Editing an antibody against a cold shock domain protein

An arginine on a strand, with a second arginine, a lysine and an aspartate for neighbors, is the landmark of this site on a cold shock domain-containing protein from Actinomycetota. The site also takes in a short helix, the loop that follows it and several aromatic side chains.

The target has this sequence: MERGVVESFDAEQGWGVITSKALPDGEAAWVHFSAIDGTGFRALTAGDRVEFKFRPANQDGYHYVVTRVRKL

The binder is an antibody Fv, whose heavy and light chains start as: VH: QVELVQSGAEVKKPGESLKISCKGSGYTFTFYNIGWVRQAPGKGLEWMGEIILLFSITEYSPSFQGQVTISADKSISTAYLQWSSLKASDTAMYYCARLDLGVRALDYWGQGTLVTVSS VL: DIALTQPASVSGSPGQSITISCTGTSSDVGRIGSVSWYQQHPGKAPKLMIYEDSNRASGVSNRFSGSKSGNTASLTISGLQAEDEADYYCSSLDDDTDYIVFGGGTKLTVL

This is the structural model for those sequences.
């Protein structure tokens, strides 16, 4: 698990963006609500601190996708 | 009503190929992972691996890496498990199951596909 | 490699309570607090009973309860009934490897 911060999350569309020092400079990871780990409310809020896993993939102009995320 | 329906039982010979299917309905298919679980006759459950359907990313248990291929056709809400060359030791019940990361559990299971491999 | 250890069998009489244990060999059970339990009747697919240590799945009787203490998770069945006779598996999602680990299973016999 790497650490990051939620940059944005659209609750209506159910996706957002995570930034992290674990990503290459200028890159961010695309996150969908289905990757949120745990029984809590399955949404993120800008500024949330998270632990997450990511993989290289192309999604909506992003080059990394989140495969699992947990709020801290 | 969430449902996972698997293809029917198979009787095969060693060296033959096989592809079995798991069709999901009653939910948004790509919002969950589909995993495959093996149960040899009289034995326990073994995790084989999964597909993260949103991105078509596969993850295999070390014991099954290179032994099987997990895939999906999202347009028909169907996941697959396939062998290029079956062995007698592949004789088992194979279940597909839906992994919900929100509950960290396999919340719905297919009925199973019995695969028998014998000379 | 991470393992979950269960007793091979347990038994009880109708109306009694029984407990099935599930012990991790590392931080599997205790690391993220998330153990699930599955019931499997002969010839049937497994059914999710308990998730995240203690939450009952939809439609599961309140006679089934889960708990976790340290490195051991427990499934308790109260008011034991004949239909509870089945195999029970604990499971955990490994945070390091992202794959699921099953316990070896426990056969419950109702005498």
């Amino acid at each position: 698990m790497e650490r990051g911060v939620v940059e944005s999350f659209d609750a209506e569309q159910g996706w957002g963006v995570i930034t992290s020092k674990a990503l290459p400079d200028g890159e961010a990871a695309w996150v969908h609500f289905s990757a949120i780990d745990g029984t809590g409310f399955r949404a993120l809020t800008a500024g949330d601190r998270v632990e997450f896993k990511f993989r290289p993939a192309n999604q909506d102009g992003y080059h990394y996708v989140v495969t699992r995320v947990r709020k801290l | 009503q969430v449902e996972l329906v698997q293809s029917g039982a198979e009787v095969k010979k060693p060296g033959e190929s096989l592809k079995i299917s798991c069709k999901g309905s009653g939910y948004t298919f790509t919002f969950y992972n589909i995993g495959w679980v093996r149960q040899a006759p009289g034995k326990g459950l073994e995790w084989m691996g999964e597909i993260i359907l949103l991105f078509s990313i596969t993850e295999y248990s070390p014991s099954f890496q290179g032994q099987v291929t997990i895939s999906a056709d999202k347009s028909i809400s169907t996941a697959y498990l396939q062998w290029s060359s079956l062995k007698a030791s592949d004789t088992a019940m194979y279940y597909c199951a839906r992994l919900d990361l929100g509950v960290r559990a396999l919340d719905y299971w297919g009925q199973g596909t019995l695969v028998t491999v014998s000379s | 490699d991470i393992a979950l250890t269960q007793p091979a069998s347990v038994s009880g009489s109708p109306g009694q309570s029984i407990t099935i244990s599930c012990t991790g060999t590392s931080s599997d059970v205790g690391r993220i607090g998330s153990v699930s339990w599955y019931q499997q009747h002969p010839g049937k697919a497994p059914k999710l009973m308990i998730y995240e240590d203690s939450n009952r799945a939809s439609g599961v009787s309140n006679r089934f309860s889960g708990s976790k203490s340290g490195n051991t998770a427990s499934l308790t069945i109260s008011g034991l009934q004949a239909e509870d006779e089945a195999d029970y598996y604990c499971s955990s999602l490994d945070d390091d490897t992202d794959y699921i680990v099953f316990g070896g299973g426990t056969k419950l016999t109702v005498l």

Residues are numbered sequentially along each chain, without an antibody numbering scheme. Each round edits the running best and is compared with it. Nothing here is measured: the structures are computed, and each outcome comes from assessing the modelled interface.

1. What does light Asp95Glu, in CDR-L3, do to the starting design? It is predicted to be harmless but no help, so it is not kept. The aspartate forms salt bridges with target Arg68 and Arg70 and a backbone hydrogen bond to Arg68, while lying near the like charge of target Asp37. The longer glutamate holds on to Arg70 alone and comes near target Glu51 instead. This suggests that the link from this position to Arg68 is dispensable in the starting design.

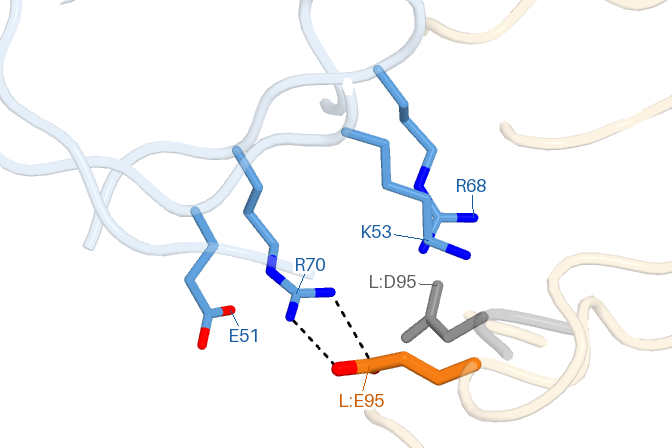
Light Asp95Glu is shown with the old side chain in gray, the new one in orange, and target Glu51, Lys53, Arg68 and Arg70 in blue. Each close-up shows one of several predicted models, with close polar atoms joined by dashes; the text goes by what most predictions agree on, which may be fewer bonds.

2. How does heavy Phe55Ile/Val103Ser fare? It ranks worse and is dropped. In CDR-H2, Phe55 rests against target Trp30 and Val65, whereas isoleucine reaches only Val65. In CDR-H3, Val103 has no lasting contact and serine just grazes target Gly38 and Thr39. Nearby, heavy Leu101 loses touch with target Arg68, and its backbone hydrogen bond with Gly38 passes to heavy Gly102. Either the lost aromatic packing or the shifted loop could be responsible.

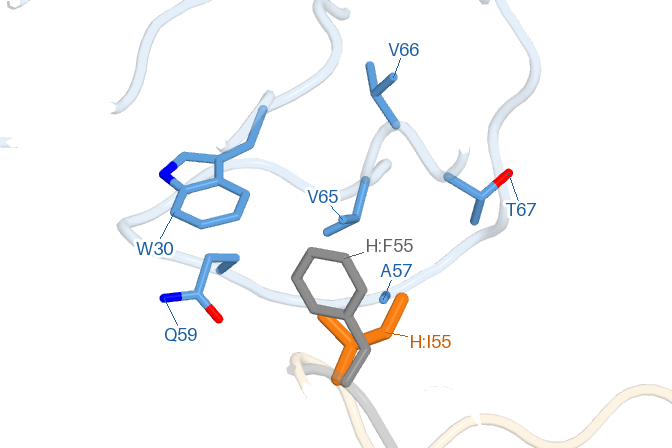
Heavy Phe55Ile is shown with target Trp30, Gln59, Val65 and Thr67.

3. What about a neutral side chain in CDR-L3, with light Asp95Thr? It ranks about level with the starting design, which remains the running best. Threonine gives up the salt bridges to target Arg68 and Arg70 and finds no stable partner, but it also removes a negative charge from beside target Asp37. Elsewhere, heavy Arg104 is no longer close to Arg68, while light Arg31 approaches Arg70. The electrostatic gains and losses may roughly cancel.

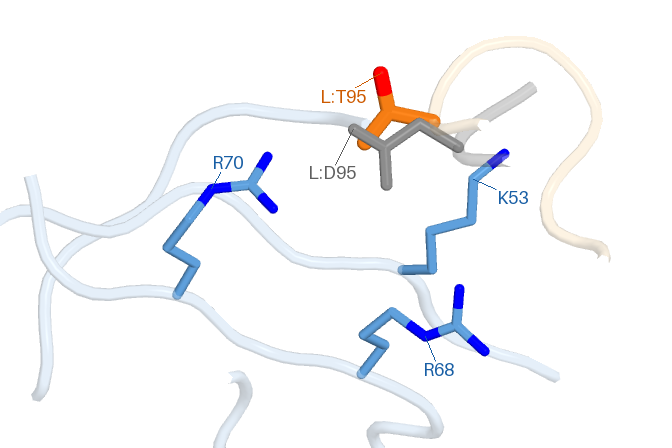
Light Asp95Thr appears beside target Lys53, Arg68 and Arg70.

4. What happens when heavy Leu101Asp/light Ile32Glu adds acids to CDR-H3 and CDR-L1? Predicted affinity decreases sharply, and both edits are discarded. Heavy Leu101 lies against target Ala35 and Arg68 and shares a backbone hydrogen bond with target Gly38; light Ile32 has no regular contact. The variant cannot be placed reliably on the target, so its contacts are unknown. Putting a charge where leucine packs is a plausible cause, though this round cannot separate the edits.

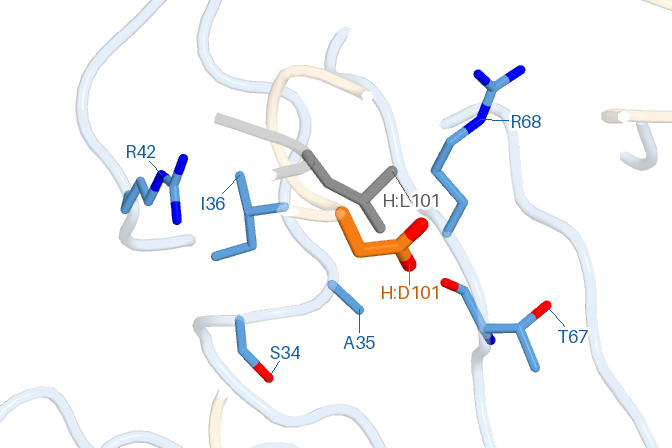
Heavy Leu101Asp is drawn with target Ala35, Ile36, Arg42 and Arg68.

5. How do the larger side chains of heavy Gly102Val/light Asp98Trp compare? They underperform badly in silico and are not carried forward. Before the edits, heavy Gly102 in CDR-H3 pairs its backbone with that of target Thr39, and light Asp98 in CDR-L3 forms salt bridges with target Lys53 and Arg68. No trustworthy arrangement emerges for the variant. A branched valine might strain the loop, and tryptophan replaces a complementary charge with bulk, but neither can be singled out.

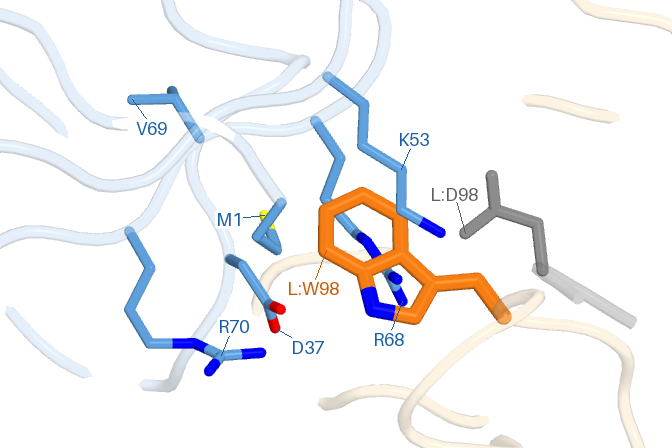
Light Asp98Trp, laid onto the earlier design's pose, is shown with target Met1, Lys53, Arg68 and Arg70.

6. What is the effect of heavy Phe31Asp in CDR-H1? Predicted affinity hardly moves, and the running best stays as it is. The phenylalanine ring touches target His32 and Phe33, while aspartate touches only Phe33. Heavy Phe55 picks up a contact with target Gln59, and heavy Leu101 loses its contact with target Arg68. The new packing may offset some of what is lost in this design.

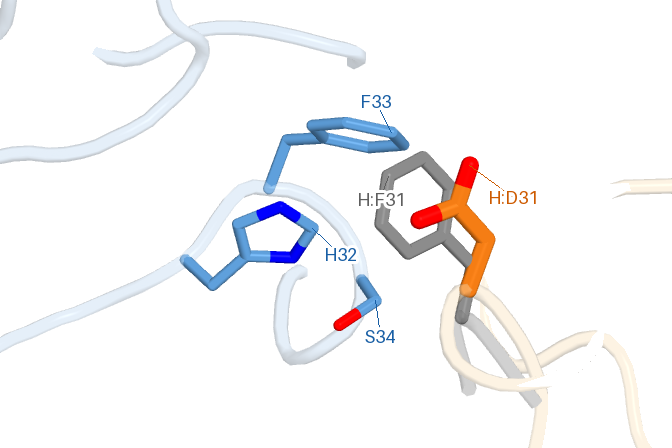
Heavy Phe31Asp is shown next to target His32, Phe33 and Ser34.

7. What comes of heavy Gly102Asn in CDR-H3? It ranks better and becomes the running best. Glycine offers only its backbone hydrogen bond with target Thr39. Asparagine hydrogen-bonds to the backbone of target Phe33 and Ile36, pairs its own backbone with Ile36, and both hydrogen-bonds to and leans on target Arg42. An amide can donate and accept hydrogen bonds, which probably suits the exposed backbone where the target's short helix turns into a loop.

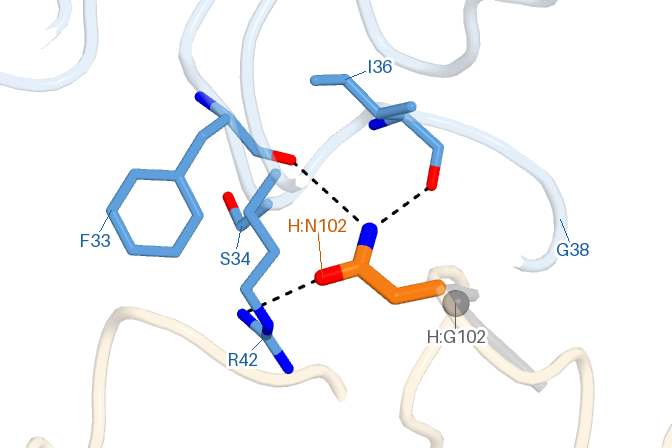
Heavy Gly102Asn is drawn among target Phe33, Ser34, Ile36, Gly38 and Arg42.

8. What if heavy Asp100Asn/Arg104Thr takes charges out of CDR-H3? The pair is expected to enhance affinity, and both edits join the running best. Asp100 has a salt bridge with target Arg42, while asparagine makes no consistent contact. Arg104 touches target Gly38 and has a salt bridge with target Asp37, but sits near the positive target Arg68 and Arg70; threonine holds Asp37 by a hydrogen bond instead. Light Asp98 also loses its salt bridge to target Lys53. Relief from repulsion may outweigh the lost bridges, although neither edit is tested alone.

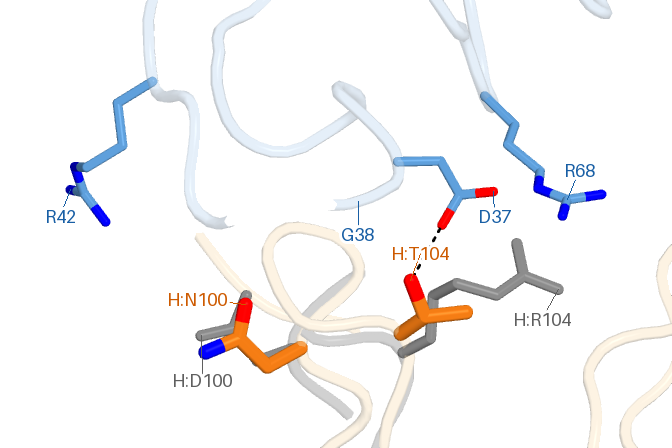
Heavy Asp100Asn/Arg104Thr is shown with target Asp37, Gly38, Arg42 and Arg68.

9. Does light Leu93Ile, an exchange of isomers in CDR-L3, make a difference? It is predicted to be helpful and is carried forward. Leucine and isoleucine both lie against target Arg68, but with isoleucine present, heavy Leu101 settles against that arginine too. The altered branching may let the heavy and light chains fit more closely around the arginine's hydrocarbon stem.

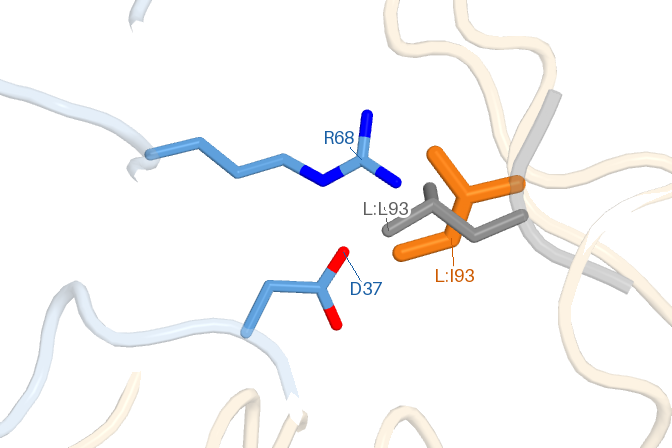
Light Leu93Ile appears with target Asp37 and Arg68.

10. What does heavy Asn102Gly do now that its surroundings have changed? Predicted affinity decreases, so asparagine stays. Glycine retains the backbone pairing with target Thr39 but loses the hydrogen bonds to target Phe33, Ile36 and Arg42. This agrees with round 7 and suggests that the amide's bonds still count in the remodelled CDR-H3.

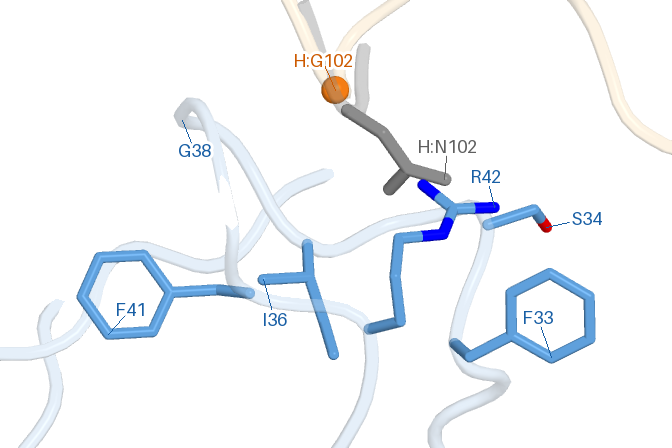
Heavy Asn102Gly is shown with target Phe33, Ile36, Gly38 and Arg42.

11. How does heavy Phe31Asp behave on the present running best? It underperforms in silico and is left out. As in round 6, aspartate keeps the contact with target Phe33 and loses target His32. This time light Asp98 regains its salt bridge to target Lys53, and heavy Phe55 gains nothing. The contacts do not fully explain the different outcomes, but an edit that is neutral in one design can evidently carry a cost in another.

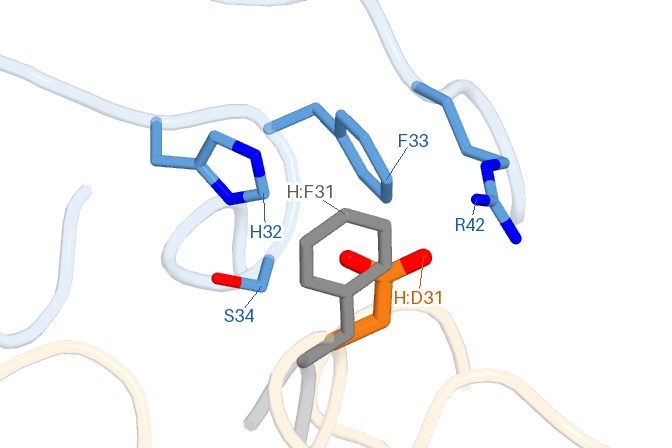
Heavy Phe31Asp is drawn beside target His32, Phe33, Ser34 and Arg42.

12. Where does light Ile32Leu/Ile93Leu rank? It ranks worse, and both isoleucines remain. Neither residue at light position 32 engages the target steadily, and both at position 93 touch target Arg68, so the contacts offer no explanation. Because round 9 isolates a benefit from Ile93, undoing that edit is the likelier cause.

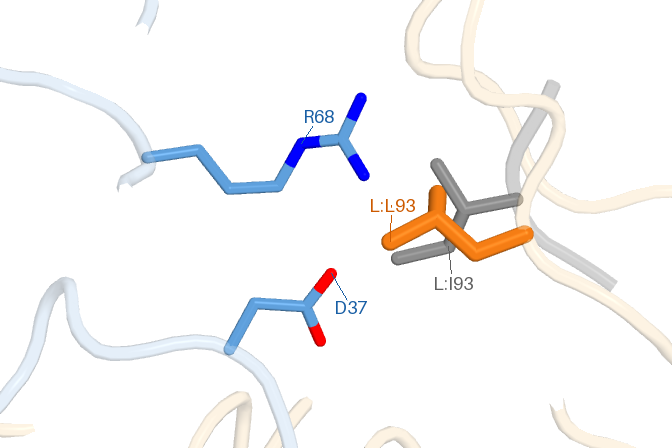
Light Ile93Leu is shown near target Asp37 and Arg68.

13. What does heavy Phe55Lys bring to CDR-H2? It is predicted to be very harmful and is rejected. Phenylalanine covers target Trp30 and Val65, whereas the lysine variant has no dependable placement from which to read contacts. A flexible, charged side chain is probably a poor match for this nonpolar patch, a reading that also fits the possible value of the ring in round 2.

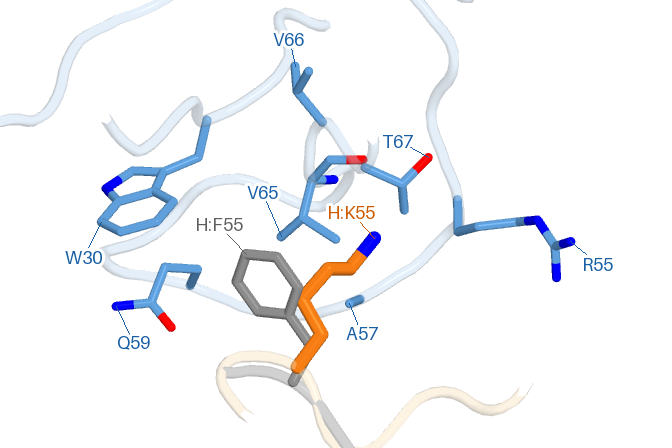
Heavy Phe55Lys, laid onto the earlier design's pose, is shown with target Trp30, Arg55, Gln59 and Val65.

14. How does CDR-L3 respond to light Asp95Arg/Asp98Asn? The variant ranks far worse, so the aspartates are retained. Asp95 has salt bridges with target Arg68 and Arg70 and a backbone hydrogen bond to target Lys53; arginine loses these and puts a positive charge near Arg70. Asn98 touches target Met1, Lys53 and Arg68 and makes a backbone hydrogen bond to Arg68, but lacks the salt bridge that Asp98 makes there. Light Asp96 also loses its backbone bond to Lys53. The edits are not separated, but turning an acidic loop more positive opposite a basic patch is the likely problem.

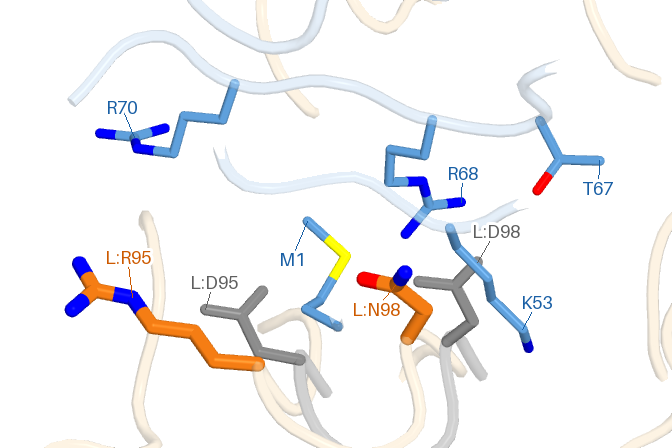
Light Asp95Arg/Asp98Asn is drawn with target Met1, Lys53, Arg68 and Arg70.

15. What follows from heavy Leu101Pro in CDR-H3? It is expected to reduce affinity greatly, and leucine stays. Leucine fits against target Ala35 and Arg68 while its backbone bonds with target Gly38; the position of the proline variant is too uncertain to describe. Proline has less reach, restricts the backbone and lacks an amide hydrogen, so it could disturb both the packing and the shape of the loop.

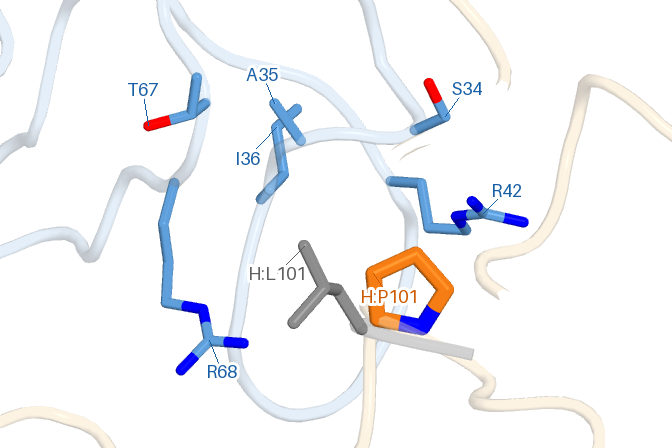
Heavy Leu101Pro is shown among target Ser34, Ala35, Ile36 and Arg68.

16. And what of heavy Leu101Arg at the same position? It underperforms by a wide margin in silico and is set aside. Arginine keeps the backbone bond with target Gly38, still touches target Arg68 and adds a salt bridge to target Asp37, while light Asp98 gains packing against Arg68. However, the contact with target Ala35 disappears, and a positive charge now sits next to Arg68. Together with rounds 4 and 15, this points to a spot suited to an uncharged side chain of leucine's shape.

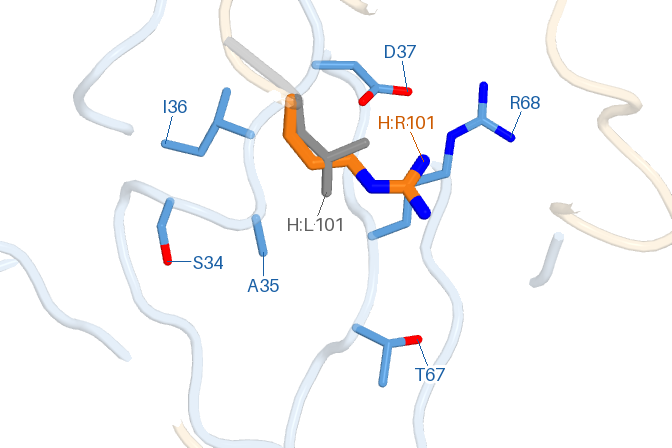
Heavy Leu101Arg appears with target Ala35, Asp37, Thr67 and Arg68.

17. What does light Asp98Ile do in CDR-L3? Predicted affinity decreases steeply, and the running best is unchanged. Isoleucine still rests on target Lys53 but cannot form the aspartate's salt bridge with target Arg68. Light Asp95 also loses its own bridge to Arg68 and its backbone bond to Lys53. Asp98 thus seems both to supply a charge and to position the loop, which fits the outcomes of rounds 5 and 14.

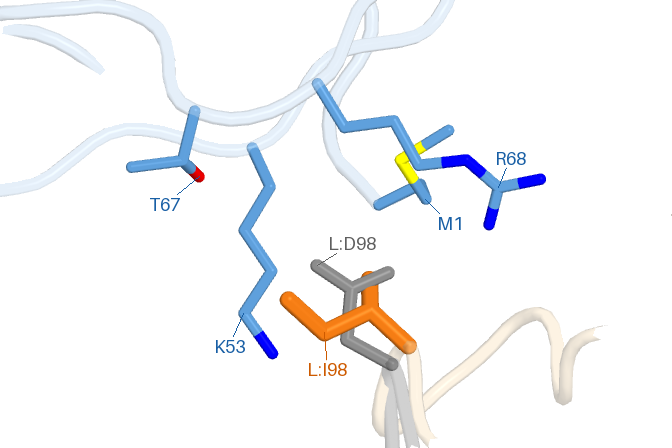
Light Asp98Ile is shown with target Met1, Lys53, Thr67 and Arg68.

The best design overall is the one from round 9, carrying heavy Asp100Asn/Gly102Asn/Arg104Thr and light Leu93Ile. It ranks far better than the start, and its interface is predicted with confidence.

Its sequence is: VH: QVELVQSGAEVKKPGESLKISCKGSGYTFTFYNIGWVRQAPGKGLEWMGEIILLFSITEYSPSFQGQVTISADKSISTAYLQWSSLKASDTAMYYCARLNLNVTALDYWGQGTLVTVSS VL: DIALTQPASVSGSPGQSITISCTGTSSDVGRIGSVSWYQQHPGKAPKLMIYEDSNRASGVSNRFSGSKSGNTASLTISGLQAEDEADYYCSSIDDDTDYIVFGGGTKLTVL

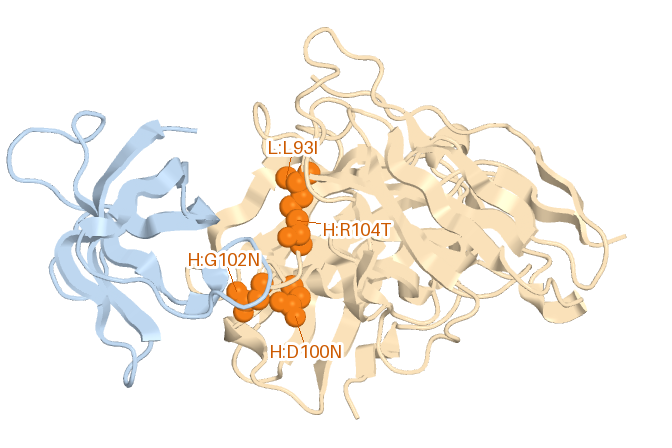
The whole final complex is shown with the target in pale blue, the binder in pale orange and the side chains that differ from the start as orange spheres.

What, then, does this target want from a binder? The predictions favor surrounding target Arg68 with nonpolar packing and negative charge: leucine at heavy 101, isoleucine at light 93 and aspartate at light 98. Light Asp95 adds salt bridges to target Arg68 and Arg70, though the starting design tolerates glutamate or threonine there. Along the target's helix and loop, they favor neutral hydrogen bonding, most clearly from asparagine at heavy 102. Heavy Thr104, facing target Asp37, is favored as a pair with heavy Asn100.

On the aromatic side of the site, the predictions favor phenylalanine at heavy 55, against target Trp30 and Val65, and, in the improved design, at heavy 31, against target His32 and Phe33. Heavy Ile52, Leu54, Ile57 and Glu59 and light Glu52 and Asp96 also contact the target, but their preferences are untested.

The predictions argue against positive charge near target Arg68 and Arg70, charge or proline at heavy 101, lysine at heavy 55 and removal of the acid at light 98. They also favor judging a salt bridge by its surroundings, since a binder arginine that reaches target Asp37, from heavy 101 or 104, also ends up beside the target's own positive charge.